The starting design is a 126-residue nanobody, and modelling finds no settled way for it to sit on its target, a DUF4288 domain-containing protein from Rhizobiaceae. All structures and outcomes here come from computation, not from experiment.

Target: MQTAPTLTLYTYTTAANLGEARWNDRDRADQFFEDVESAKRDLLEVRDEIAEDDETGPTAICLERIETIPMTEAAILALLNDGVGAIVHRYEIIETIDVT

Starting nanobody: QVQLQESGGGLVQAGGSLRLSCAASERPVSHYDVGWFRQGPGKEREFAAAITGNGGSTYYADSVKGRFTISRDNDKNTVYLQMNSLKPDDTAVYYCAAGLPVLQKDIRNPSNVQYWGQGTQVTVSS

This is the structural model for those sequences.
């Protein structure tokens, strides 16, 4: 029986919000990308929208890579019912980009 | 920078319905948390409804639950507020509001709003 494929996906978040626990909340919708270039381009656009004089704003945004578990029917159900955290096999921060 | 334009306001009798539209330009509306705020005569601007970016979770103020429905049409790059069973107390200028989800700031708090529309007047007559 063939194993289902794993996926490599990219996202980003602020340095203060790092951690896989953020994906256990179904109401939390990070945007995911299939390649690092698309994720970084979007990250840089968001950085440019952040107000430079906001002392409460983030100081850095982290570019992240995740590798999923095999994307079986059960994995897809876990994603839909429990969120992204249920399908994450590996996680790493691949770049940190200063906001200031 | 996203730009927001409200439409759909007007005069309606109590018990009637209106649908407000918030058309976004320059950026996809689905990339933002979007909310509706309202400001009645002599009152402070208050939260009415919100929809989160990619997740699409919705939130409502207690005063409008069951009567108002927020929705998003990504193809038209527009967020809607369907207002049913309108009451005179719903009379207000309604403002569309947007914020970046990555900031993790609650869009229901007006201090966290990054972009405001110009507002559209809703008047509910008895």
């Amino acid at each position: 029986m063939q194993t289902a494929p794993t996926l490599t996906l990219y996202t980003y978040t602020t340095a203060a919000n790092l951690g896989e626990a953020r994906w256990n909340d179904r109401d939390r919708a990070d945007q995911f990308f299939e390649d690092v270039e698309s994720a970084k381009r979007d990250l840089l656009e968001v950085r440019d929208e952040i107000a430079e004089d906001d002392e409460t704003g983030p100081t850095a945004i982290c570019l992240e890579r995740i590798e999923t578990i095999p994307m079986t029917e059960a994995a897809i159900l876990a994603l839909l019912n429990d969120g992204v955290g249920a399908i994450v096999h590996r996680y790493e921060i691949i770049e940190t980009i200063d906001v200031t | 920078q996203v730009q927001l334009q409200e439409s759909g306001g007007g005069l309606v009798q109590a018990g009637g319905s209106l649908r407000l539209s918030c058309a976004a330009s320059e950026r996809p509306v689905s990339h933002y948390d979007v909310g509706w705020f309202r400001q009645g005569p002599g009152k402070e601007r208050e939260f009415a409804a919100a929809i989160t970016g990619n997740g699409g979770s919705t939130y409502y103020a207690d005063s409008v639950k069951g009567r108002f429905t927020i929705s998003r049409d990504n193809d038209k790059n527009t967020v809607y507020l369907q207002m049913n069973s309108l009451k005179p107390d719903d009379t207000a200028v309604y403002y569309c509001a947007a914020g970046l989800p990555v900031l993790q700031k609650d869009i229901r708090n007006p201090s966290n709003v990054q972009y405001w529309g110009q507002g559209t007047q809703v008047t509910v007559s008895s």

Residues are numbered sequentially along each chain, not by an antibody scheme. Every edit is in the nanobody, and each variant is compared with the parent, the best design up to that point.

## Q104L

Q104L, in CDR3, ranks level with the starting design. Trading a polar amide for a hydrophobic side chain leaves the pose just as uncertain, and the edit is dropped.

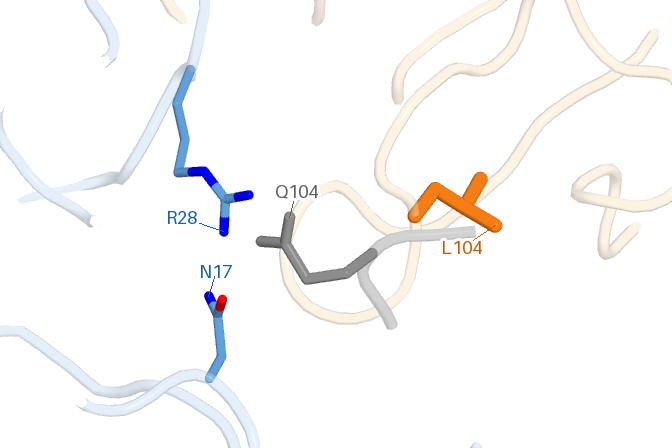
Q104L near target N17 and R28, with the old side chain gray, the new one orange and target residues blue. The close-ups each come from a single predicted structure, whose polar contacts are dashed; a bond that most other predictions lack is treated as absent in the text.

## S57G

With S57G in CDR2, the ranking is essentially unchanged. Glycine removes a hydroxyl and allows more backbone freedom, but makes no consistent contact with the target. Serine stays.

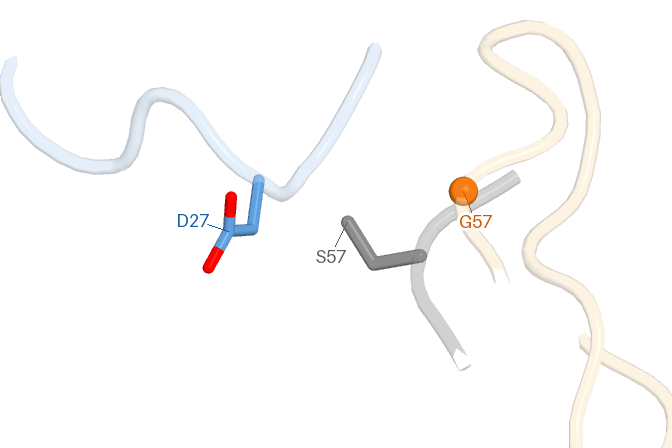
S57G beside target D27.

## P28K+Y32K

P28K+Y32K, both in CDR1, outperforms the parent in silico. A defined pose appears, with K32 forming a salt bridge to target E49 and K28 finding no regular partner.

E49 lies on a helix rich in acidic residues, so added positive charge plausibly suits this surface, though the two edits' contributions cannot be separated. Both are carried forward.

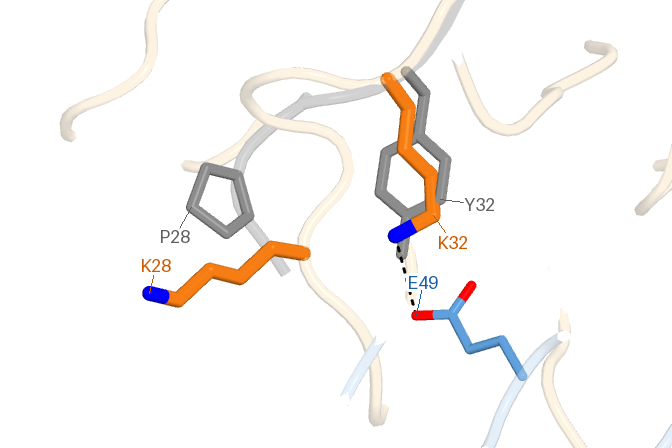
P28K+Y32K with target E49.

## N54R+K105Y

N54R+K105Y ranks far lower. In the parent, N54 of CDR2 hydrogen-bonds to the backbone of target A29 and rests against the target's A29–Q31 loop, while K105 of CDR3 has no lasting contact. The variant loses its defined pose. Arginine may be too long for asparagine's place, but the tyrosine could also be responsible.

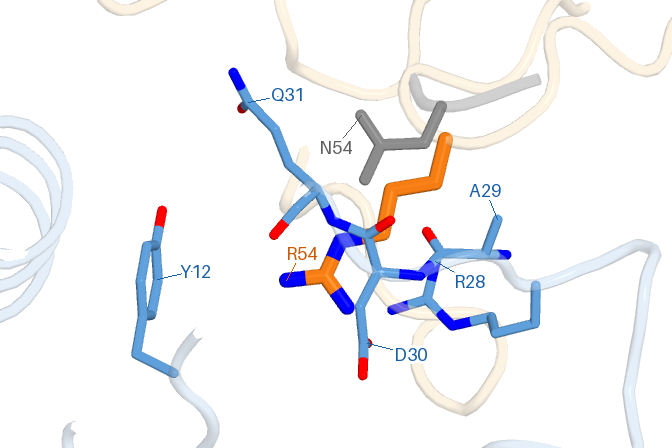
N54R laid onto the parent's pose, near target R28, A29, D30 and Q31.

## N54K

N54K alone is computed to be strongly unfavorable. The pose again becomes uncertain, and this time one edit is enough. A long, charged lysine probably cannot reproduce the close fit of a short, neutral amide against the target's backbone.

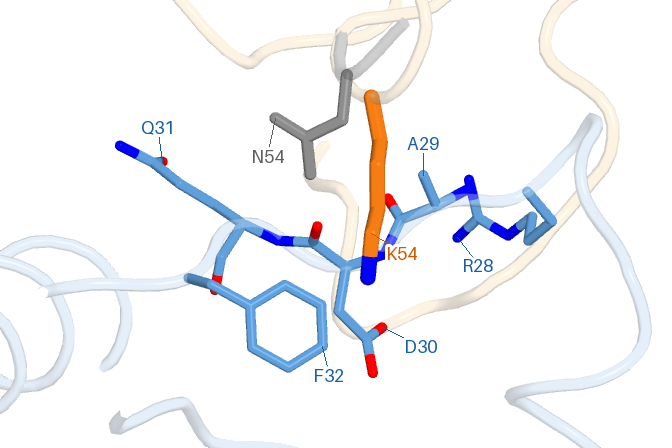
N54K laid onto the parent's pose, near target A29, D30 and Q31.

## K32T+L103W

Under K32T+L103W, the modelled interface deteriorates. Threonine cannot form K32's salt bridge with target E49, and tryptophan adds bulk where L103 of CDR3 nestled against target I50 and P58. Either change could explain why no reliable pose remains.

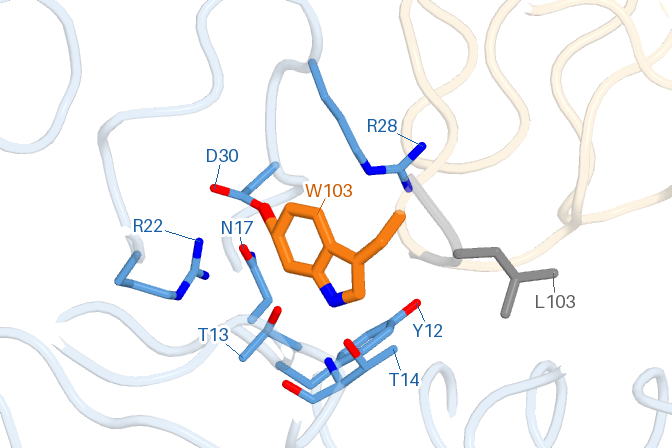
L103W with target residues including Y12, T14 and R28.

## N54D+P101Y

N54D+P101Y underperforms by a wide margin in silico, and the pose is lost. Aspartate has asparagine's size but lacks its side-chain hydrogen-bond donor, and it brings negative charge near target D30. In CDR3, P101 only grazed target R28, and tyrosine's effect there cannot be disentangled from the aspartate's.

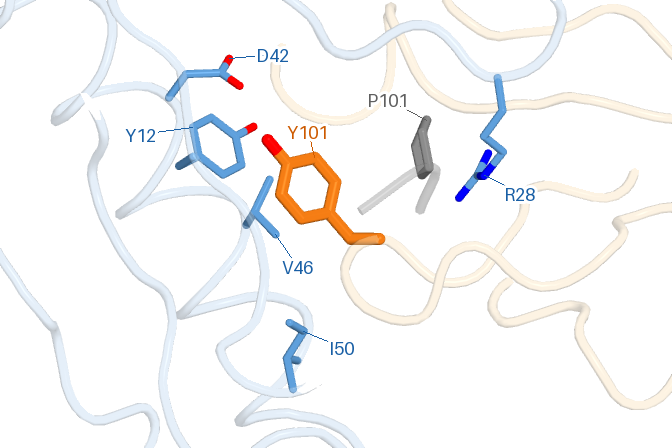
P101Y laid onto the parent's pose, near target Y12, R28 and V46.

## Y59Q

Y59Q, in CDR2, ranks below the parent. Y59 has no persistent target contact, yet the glutamine variant fails to settle on the target. The contacts offer no explanation.

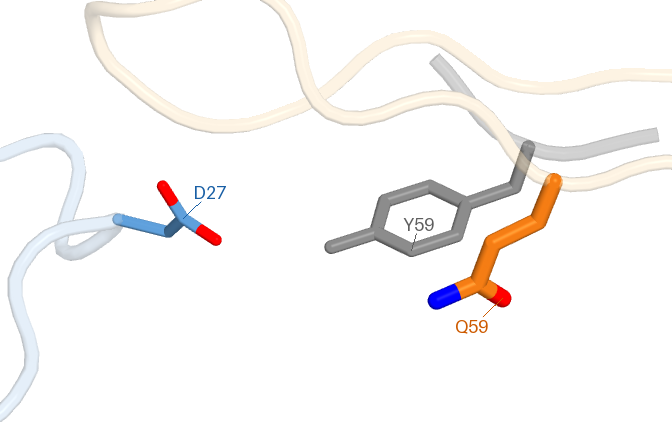
Y59Q near target D27.

## P101R+Q104Y

The CDR3 pair P101R+Q104Y is computed to be unfavorable, and no clear pose survives. Q104 lay against target N17 and R28, and P101 brushed that same R28. A second arginine might repel it, or tyrosine might fit less well than glutamine.

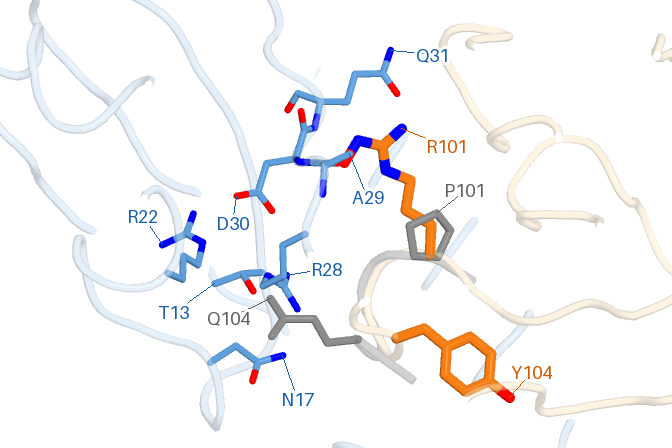
P101R+Q104Y with target residues including N17, R28 and D30.

## G99V

With G99V in CDR3, the modelled interface improves. Neither glycine nor valine keeps any contact with the target, so the changes appear elsewhere.

The nanobody's Q1 gains a backbone hydrogen bond to target E52, V2 meets target E49, and H31 hydrogen-bonds to target D42. Meanwhile H31 leaves target Q31, and L103 leaves target I50. Branched valine may restrict the loop and shift how the nanobody sits. G99V joins the parent.

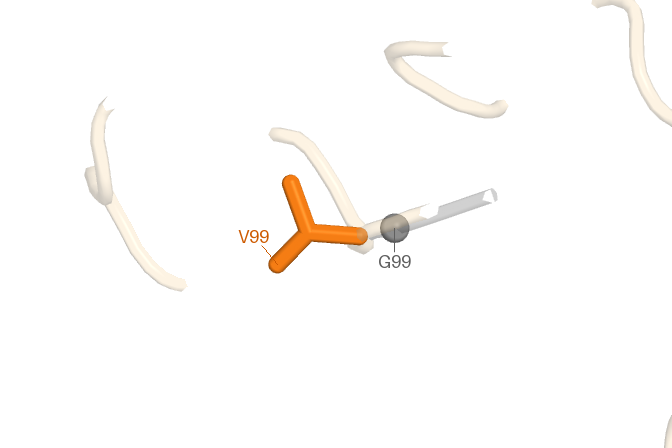
G99V, with no target residue close enough to be drawn.

## R27S+L103I

R27S+L103I ranks much lower. R27, in CDR1, formed salt bridges with target E49 and E52, which a small, neutral serine cannot replace. Isoleucine also reshapes the side chain that touched target P58. The pose is no longer defined, and the lost charge is a likely but unisolated cause.

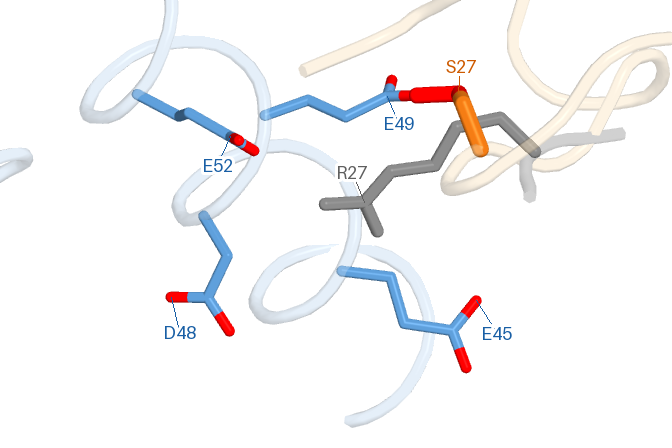
R27S facing target E45, D48, E49 and E52.

## N54L+L100F

N54L+L100F underperforms in silico. L54 still lies along target A29, D30 and Q31, but loses the hydrogen bond to the A29 backbone. In CDR3, L100 touched target V46, E49 and I50, whereas the larger F100 keeps only the first two.

The nanobody also loses Q104's hydrogen bond to target R28 and the packing of V2 and Y115 against target E49. Extra hydrophobicity does not appear to make up for these losses.

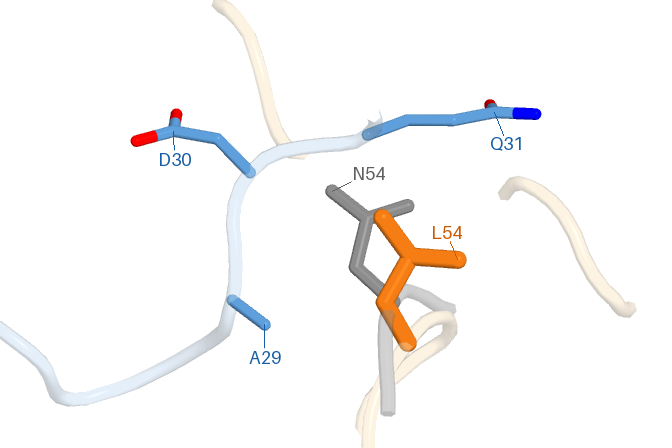
N54L against target A29, D30 and Q31.

## Y115F

Y115F, in CDR3, makes no real difference to the ranking. Removing the hydroxyl costs hydrogen bonds to target E49 and D53, and the ring now only skims E49. New contacts, Q1 with target E52 and L103 with target I50, may compensate. The parent keeps tyrosine.

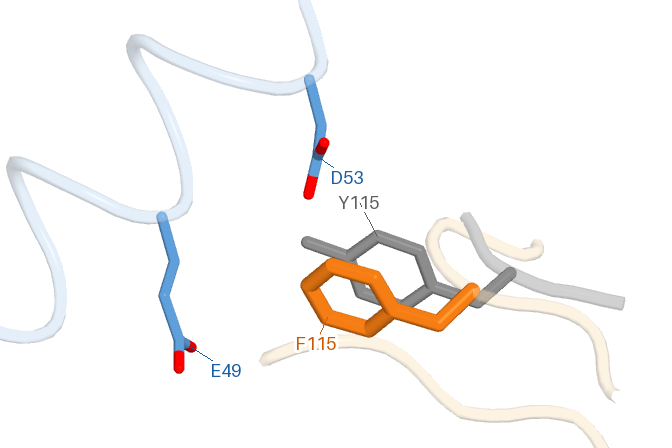
Y115F beside target E49 and D53.

## R27H

The single edit R27H is computed to be unfavorable. Histidine still rests on target E49, but the salt bridges to target E49 and E52 are gone. Since histidine is shorter and mostly neutral, this suggests that arginine's charge and reach matter more than simply touching the helix.

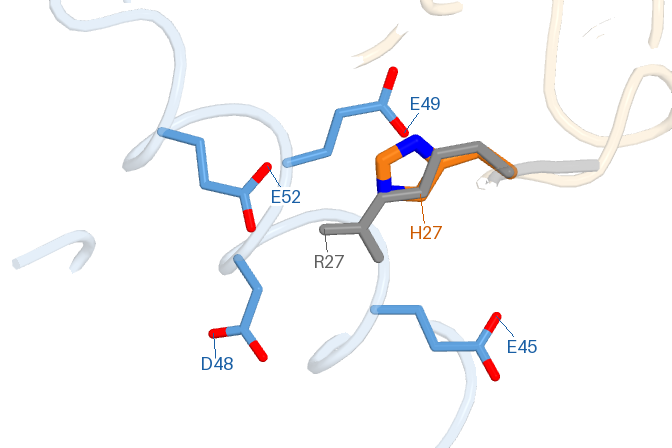
R27H facing target E45, D48, E49 and E52.

## P101F

P101F ranks far higher. Proline had no dependable contact in this parent, whereas phenylalanine lies against target R28 and D30. An aromatic face suits arginine's flat, charged end, and replacing proline may also let CDR3 adjust.

Next door, V102 gains contact with target T14. N54 now hydrogen-bonds to target A29 backbone to backbone, replacing its earlier bond, and loses touch with target D30. V2 leaves target E49.

The earlier tyrosine at 101 came with N54D on a different parent, so it was never a clean test of an aromatic ring. P101F is carried forward.

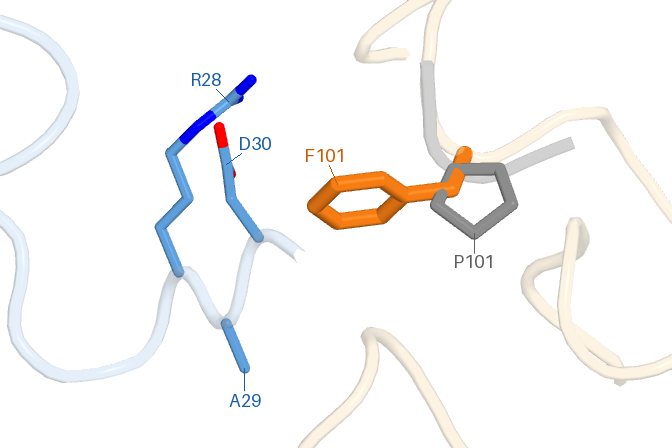
P101F against target R28, A29 and D30.

## K32R+Q104Y

With K32R+Q104Y, the modelled interface deteriorates. R32 keeps the salt bridge to target E49 and adds one to target D53. Y104 trades glutamine's hydrogen bond to target R28 for bonds to target R22 and D30, and K28 and H31 gain hydrogen bonds to target E49.

However, N54 loses its backbone bond with target A29, and packing is lost between H31 and target D42 and between L100 and target E49. The larger side chains may gain their new partners by disturbing the existing fit.

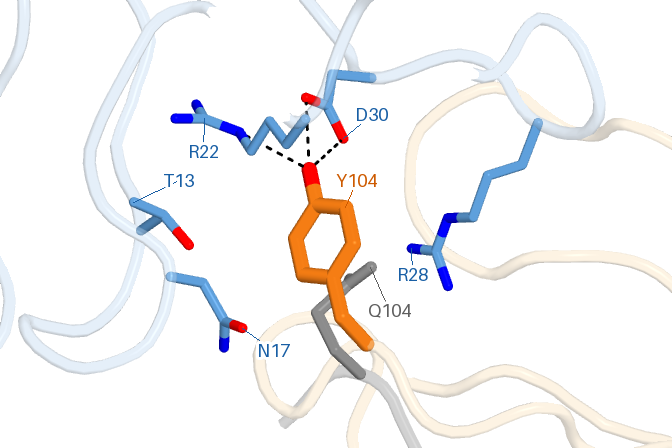
Q104Y with target N17, R22, R28 and D30.

## R27L+L100R

R27L+L100R is computed to be highly unfavorable, leaving no settled pose. Leucine gives up R27's salt bridge to target E52, while arginine puts a charge where L100 met target E49 and the hydrophobic I50. Positive charge seems to need the right position, even beside an acidic helix.

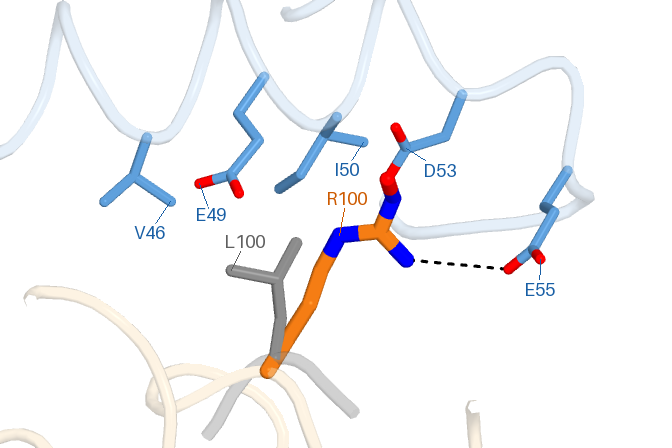
L100R near target V46, E49, I50 and D53.

## Y115F with F101 present

Y115F, now on the parent carrying F101, ranks about the same. The hydrogen bonds to target E49 and D53 disappear again, and L100 slips off target I50, while Q114 gains a hydrogen bond to target D53. The hydroxyl looks dispensable, but removing it brings no advantage, so it stays.

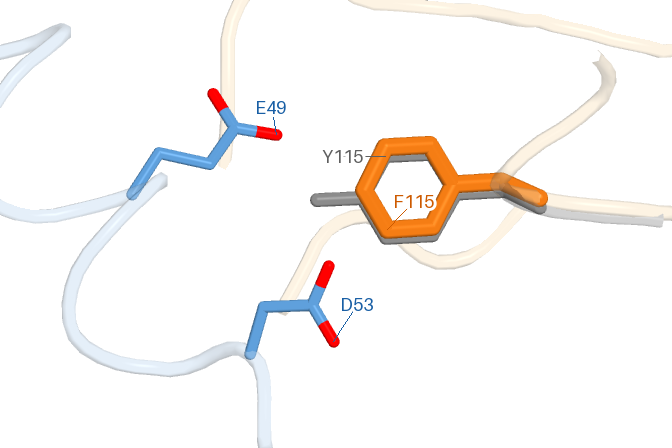
Y115F with target E49 and D53.

## What the target wants

The best design carries P28K+Y32K+G99V+P101F. It ranks far above the start and has a confidently predicted interface.

Final nanobody: QVQLQESGGGLVQAGGSLRLSCAASERKVSHKDVGWFRQGPGKEREFAAAITGNGGSTYYADSVKGRFTISRDNDKNTVYLQMNSLKPDDTAVYYCAAVLFVLQKDIRNPSNVQYWGQGTQVTVSS

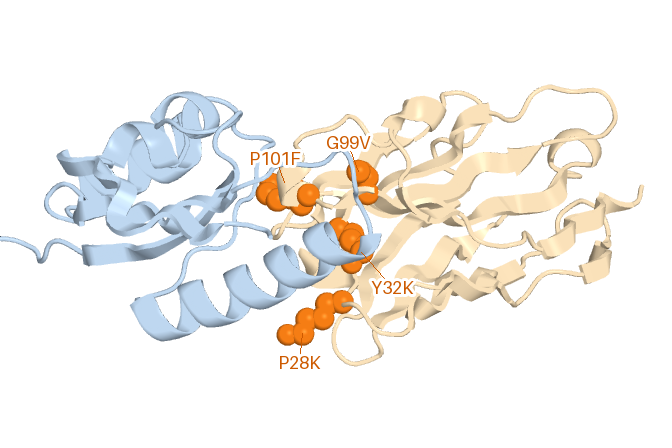
The final complex, with the target pale blue, the nanobody pale orange and side chains that differ from the start as orange spheres.

Along the target's acidic helix, the predictions favor long, positive side chains in CDR1. In the final model, R27 pairs with target E52, K28 with target E45 and K32 with target E49, while H31 hydrogen-bonds to target D42.

In CDR3 they favor valine at 99, apparently for loop shape, and a run of hydrophobic side chains. L100 meets target I50, F101 covers target R28 and D30, V102 lies on the target's Y12–T14 strand, and L103 touches target P58. Neutral amides suit the target's loops, with N54 against A29 and Q31, and Q104 against N17 and R28.

The predictions argue against removing the charge at 27, replacing N54, or swapping Y59 for glutamine. Larger side chains at 100, 103 and 104 also fared poorly, though only in paired edits. Extra polar contacts are no guarantee of better predicted binding when existing ones are displaced.